The target is a DUF892 family protein from Burkholderiaceae.

Target sequence: MGVDAIALLRTAYENLFFAAALVKRPSVIARLAGEDTNQRIKQAEAMLKDAQILAALTDADRERLQEFLRDTPAGNKSINAFEAAEIAEMTGVYQGAWRTFSLIAGHATLTTAGHAFSRNLLDLQFGPSFEHIEAAVGLARDCIQLGIEAVAPLFTVEQT

Starting minibinder sequence: MSEMDDETISLLVSFVVAMVSNVVDFAEDIADDDDGDDDDDEDIIDLLEEAIDDLEKIPSGKPPDDVPEELLEVIEELREAIPVFRSRSS

In silico complex, binder last:
Amino acid sequence: MGVDAIALLRTAYENLFFAAALVKRPSVIARLAGEDTNQRIKQAEAMLKDAQILAALTDADRERLQEFLRDTPAGNKSINAFEAAEIAEMTGVYQGAWRTFSLIAGHATLTTAGHAFSRNLLDLQFGPSFEHIEAAVGLARDCIQLGIEAVAPLFTVEQT
Amino acid sequence: MSEMDDETISLLVSFVVAMVSNVVDFAEDIADDDDGDDDDDEDIIDLLEEAIDDLEKIPSGKPPDDVPEELLEVIEELREAIPVFRSRSS
Repeated sequence: MGVDAIALLRTAYENLFFAAALVKRPSVIARLAGEDTNQRIKQAEAMLKDAQILAALTDADRERLQEFLRDTPAGNKSINAFEAAEIAEMTGVYQGAWRTFSLIAGHATLTTAGHAFSRNLLDLQFGPSFEHIEAAVGLARDCIQLGIEAVAPLFTVEQT
Repeated sequence: MSEMDDETISLLVSFVVAMVSNVVDFAEDIADDDDGDDDDDEDIIDLLEEAIDDLEKIPSGKPPDDVPEELLEVIEELREAIPVFRSRSS
């Protein structure tokens, strides 16, 4: 299993935590969108300063960009995956998954020190023989199940 | 819950779609990296079948009009992936 597979799974968990945080605290949406908003502001400012782009814009387009900048406050600081997990009350899930990602990635890069990373539940088996694919598939299964469970109540009619 | 606005729901759905898409890409990556091992293909198939079962719990609790279209598309994408993995072992 390559580093690319672990990165995909880590990104899946980040999306899990963002979704769960949004369910638990909808006001966090501004922080999730904050970096996107700031990039849109920077793009609009750059368009108004670029002579070639400015020449291609109509007066109406220029007015729309200026109105956007006038009406759009800078976005909040973006939120990272750990903060999202804290809001979602899933820090245990975060720590367990990230520890496993580090262990699998460490084995891929430290062949001469393969036993140096044996410090979690997987270490109770005391060997390099632990099946990394089996653990990664288990994490993927858990990711989907946890994500769906976190959002499922929003789509039900009754919440008693 | 009825007070969550359309922007918030749209962003929530996009995170869920991204999460599932990353898991599908993960499954494809390990299938490509670990060729010839039928046991790994069965683990991937089990993962995808469990994902479909879990995702279908959401629509089964609501009228179809209340389910975002992007979620239904992800469920169909998962269903289409399973035969591909099964055919790799033949």

All structures and changes in binding described here are computed, not measured.

## Trial 1: N22D+D29R

N22D+D29R is predicted to be neutral. In the binder's first helix, D22 stays against target T11 and A12 and adds hydrogen bonds to A12 and N15. Binder R29 gives up a backbone hydrogen bond and packing at target A5 for a salt bridge with target D4. Gains and losses may cancel, and the starting design remains the current lead.

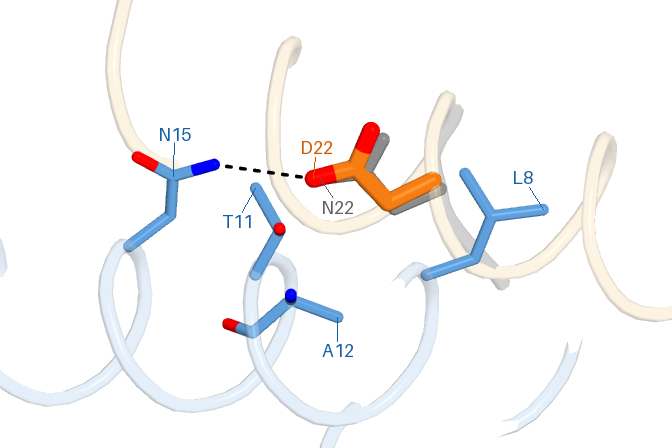
N22D near target T11, A12 and N15, with the old side chain gray, the new one orange and target residues blue. Here and below, any dashes link polar atoms that lie close in one sampled model; a bond that most other predictions lack is treated as absent in the text.

## Trial 2: I58K+P68K

With I58K+P68K, predicted affinity holds steady. Binder I58, in the second helix, touches target I148, A152 and F155, whereas lysine keeps only A152. Binder loop residue 68 also leaves target F155, but binder L71 moves in, perhaps compensating. Neither mutation is kept.

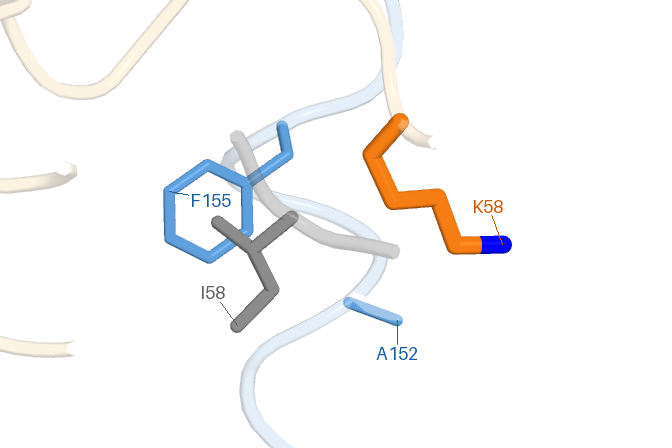
I58K near target A152 and F155, with the old binder superimposed on the new pose.

## Trial 3: M19H+I58M

M19H+I58M is predicted to be harmful and is dropped. Binder M19 normally lies among target A12, L16, C143, I144 and G147, a largely nonpolar patch that may suit a polar histidine ring poorly. The variant cannot be placed reliably on the target, however, so its contacts are unknown and neither mutation can be singled out.

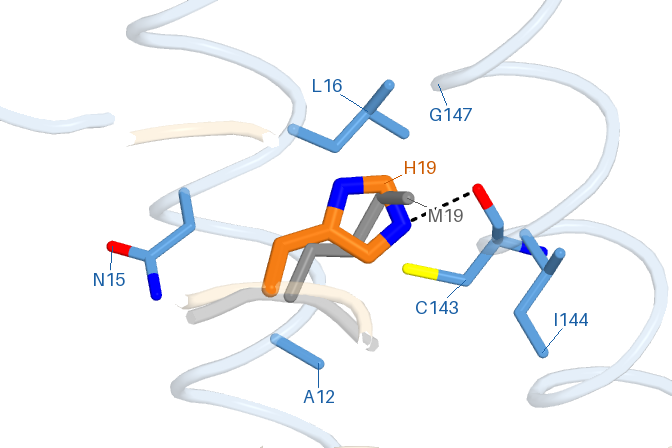
M19H with target A12, L16, C143 and I144.

## Trial 4: M4H+L12I

The M4H+L12I variant is predicted to bind more tightly and becomes the current lead. In the binder's opening loop, M4 touches only target L154; histidine also meets V23 and P26 and hydrogen-bonds to the backbone of L22 and V23. Binder I12, in the first helix, trades target A19 for V151 within the same hydrophobic patch. Either better anchoring of the loop or a better helix fit could explain the gain.

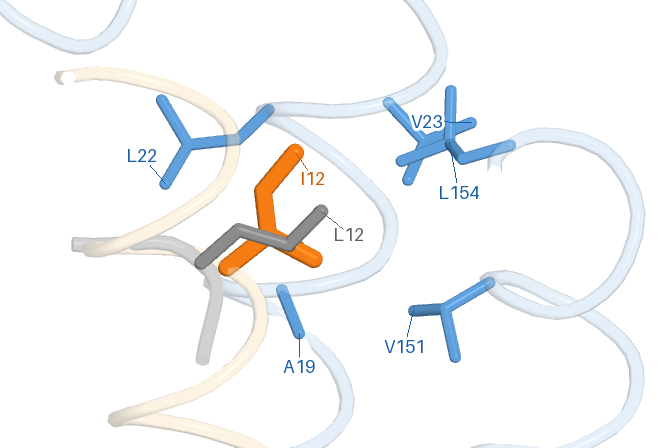
L12I among target A19, L22, V23, V151 and L154.

## Trial 5: V13I+D29E+D46Y

V13I+D29E+D46Y is predicted to be harmless but brings no gain, so the current lead stands. Binder I13 only grazes target F155, where valine made fuller contact. Binder E29 loses the hydrogen bond to target A5 and keeps a negative charge near target D4. Binder Y46, like the aspartate before it, hardly reaches target R141.

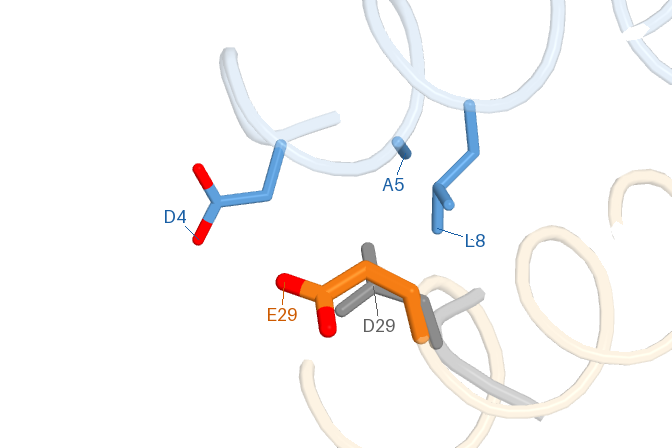
D29E beside target D4, A5 and L8.

## Trial 6: L11F+D54Y

Predicted affinity is about the same after L11F+D54Y, and both are set aside. Binder F11 keeps target I29 but loses L22, while binder Y54 adds target Q145 to its contact with I148. Binder N22 loses its hydrogen bonds to target A12 and N15. The larger rings seem to redistribute contact without improving the overall fit.

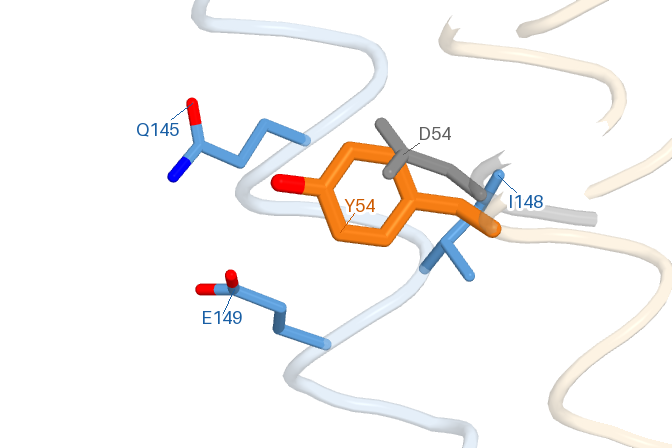
D54Y near target Q145, I148 and E149.

## Trial 7: A18N+L47G

A18N+L47G is predicted to be neutral and is not carried forward. Binder N18 makes fuller contact with target N15 than alanine does, though binder N22 again loses its hydrogen bonds. Glycine at binder position 47 gives up most of leucine's contact with target A140 and R141. The contacts do not explain why these losses cost so little.

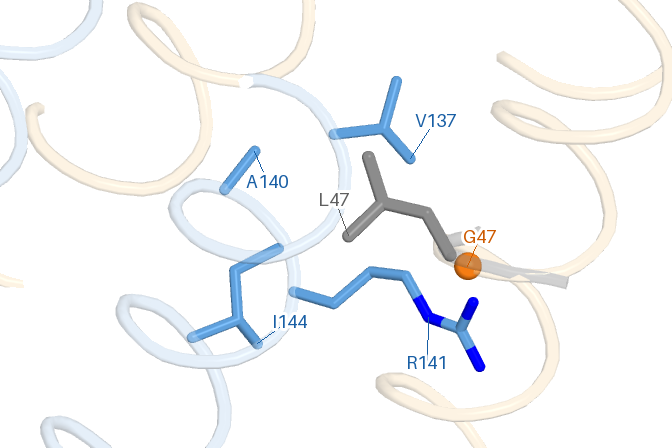
L47G opposite target V137, A140, R141 and I144.

## Trial 8: F15Y+V23N

For F15Y+V23N, predicted binding is essentially unchanged, leaving the current lead in place. Binder Y15 occupies phenylalanine's site among target N15, F18, A19, L22 and L32. Binder N23, although polar, keeps valine's contacts with target A140 and I144. Similar shapes may explain the tolerance, even as binder N22 loses its hydrogen bonds.

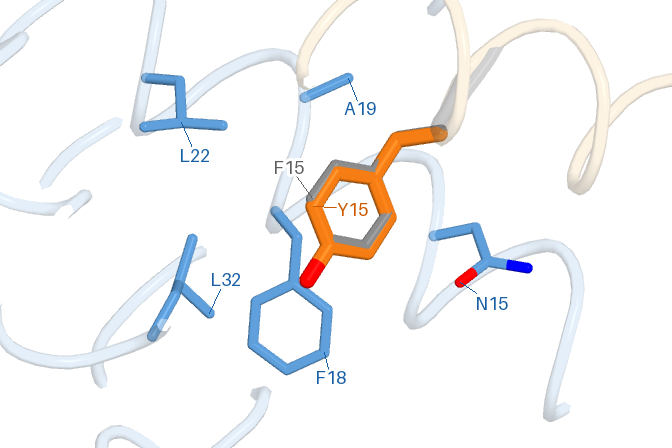
F15Y among target N15, F18, A19, L22 and L32.

## Trial 9: I9W+F26W

Predicted affinity rises with I9W+F26W, and both mutations enter the current lead. In the binder's first helix, W9 extends isoleucine's contact with target F155 to L154. Binder W26 retains target A5, L9, A136, V137 and A140 and adds M1 and L8. The broad indole rings probably bury more nonpolar surface, though their separate contributions are unknown. The gain comes even though binder D29 loses its hold on target A5.

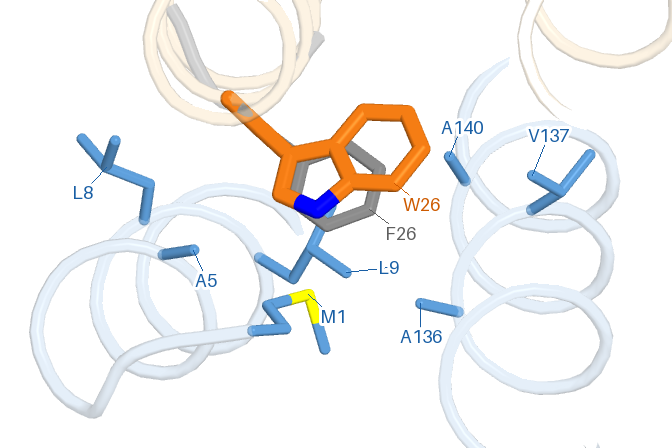
F26W with target M1, A5, L8, L9, V137 and A140.

## Trial 10: M19L+I44Q

The M19L+I44Q variant is predicted to bind more weakly and is discarded. Binder L19 keeps most of methionine's neighbors but exchanges target G147 for N15. Binder Q44 loses isoleucine's faint contact with target V137. Both variants that replace binder M19 fare worse, suggesting that its long, flexible chain suits this site, but each includes another mutation.

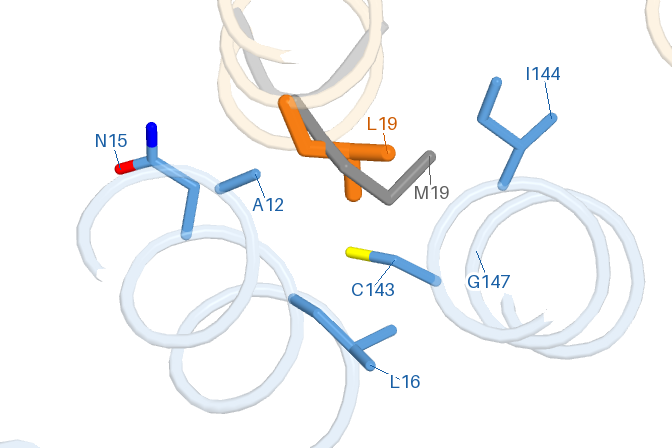
M19L among target A12, N15, L16, C143, I144 and G147.

## Trial 11: H4F+E7L

H4F+E7L is predicted to be deleterious, so the current lead stays. Phenylalanine at binder position 4 cannot form histidine's side-chain hydrogen bonds to the backbone of target L22 and V23, and it retains only target P26. Binder L7 touches target I29 just as glutamate does, while binder L11 loses target L22. Loss of the histidine anchor is the likelier cause.

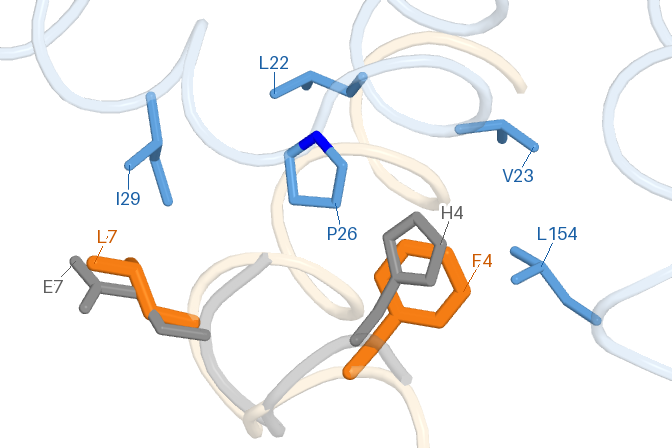
H4F+E7L near target L22, V23, P26, I29 and L154.

## Trial 12: F15Y+D33N

F15Y+D33N is predicted to be beneficial and gives a new current lead. Binder Y15 keeps phenylalanine's neighbors, and binder position 33 has no stable target contact before or after. Elsewhere, binder V13 settles against target F155 and binder I44 against target V137. The mutated residues' own contacts do not explain the gain. Since F15Y also appears in the neutral trial 8, its effect may depend on the rest of the sequence, or removing a negative charge may matter.

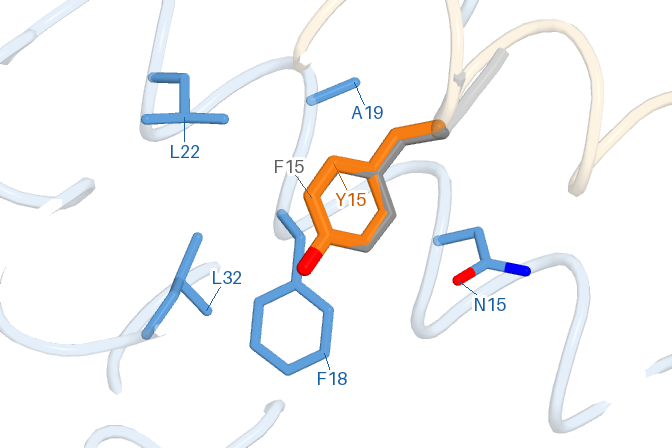
F15Y with target N15, F18, A19, L22 and L32.

## Trial 13: D25I+E50R

D25I+E50R leaves predicted affinity about level and is not retained. Binder I25 rests against target L8, as aspartate does. In the binder's second helix, R50 replaces a salt bridge to target R141 with a nearby like charge, and binder N22 loses its hydrogen bonds. These polar interactions may contribute little, or better nonpolar contact with target L8 may offset their loss.

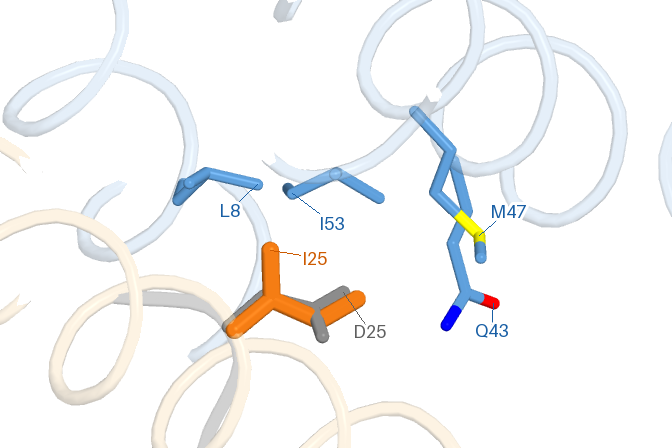
D25I with target L8, Q43, M47 and I53, the old binder overlaid on the new pose.

## Trial 14: D34Y+L47I+D54F

D34Y+L47I+D54F is predicted to be helpful, and the current lead takes all three mutations. Binder loop position 34, previously without stable contact, now lays a tyrosine against target M1 and I133 and hydrogen-bonds to the backbone of M1 and G2. Binder I47 keeps target R141 and trades V137 for A140 and I144. Binder F54 spans target I148 and V151, where aspartate reaches only I148, and binder D43 gains a salt bridge with target R141. Wider hydrophobic coverage and the new loop anchor plausibly contribute, but no mutation is tested alone.

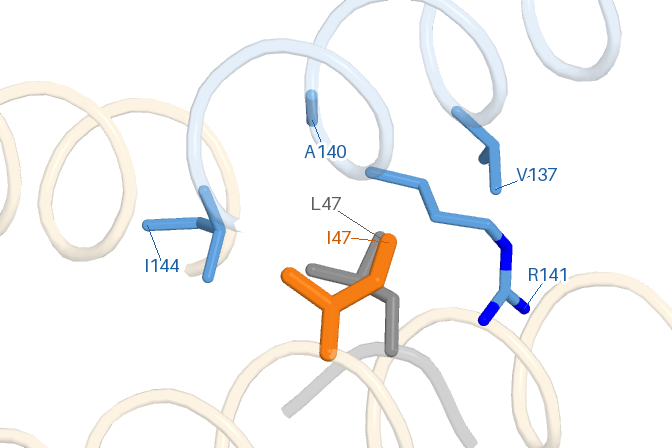
L47I against target V137, A140, R141 and I144.

## Trial 15: A18G+D29N

A18G+D29N is predicted to be neutral, and the current lead is unchanged. Binder G18 loses most of alanine's contact with target N15, while binder N29 sits more closely against target A5 than aspartate does. These small changes may balance.

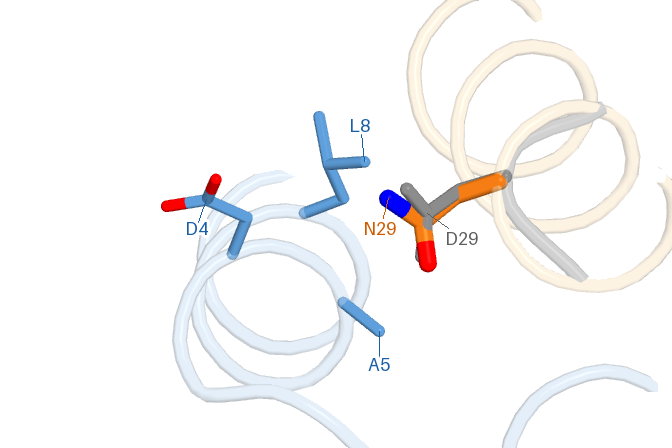
D29N beside target D4, A5 and L8.

## What the target wants

The best design comes from trial 14 and is predicted to bind far more tightly than the start. It carries M4H+I9W+L12I+F15Y+F26W+D33N+D34Y+L47I+D54F.

Final sequence: MSEHDDETWSLIVSYVVAMVSNVVDWAEDIADNYDGDDDDDEDIIDILEEAIDFLEKIPSGKPPDDVPEELLEVIEELREAIPVFRSRSS

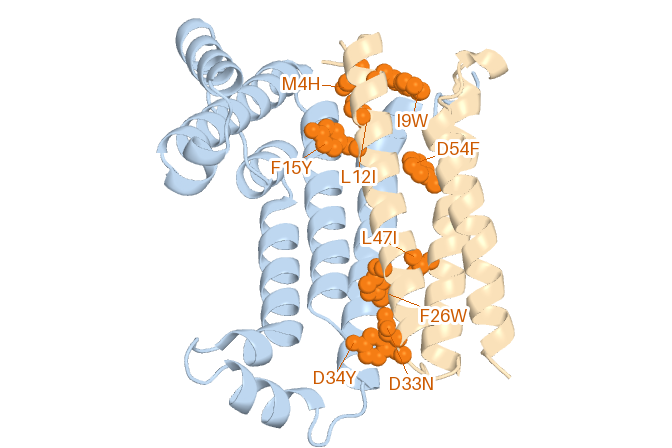
The final complex, with the target pale blue, the binder pale orange and side chains that differ from the start as orange spheres.

The predictions favor broad hydrophobic contact along both binder helices. In the first, binder W9 and I12 cover the region around target L154, an aromatic ring at binder position 15 meets target F18, L22 and L32, flexible binder M19 fits between target L16 and C143, and binder W26 spans target L9 and A140. In the second, nonpolar binder I47 and F54 cover target I144, I148 and V151. In the binder's loops, the predictions favor rings that both pack and hydrogen-bond to target backbone, as H4 and Y34 do. These preferences are inferred from combined mutations.

The predictions argue against replacing binder M19 with histidine or leucine, or binder H4 with a ring that cannot hydrogen-bond. Adjusting charge or polarity at binder positions 22, 25, 29 and 50 brings no predicted gain in the combinations tried.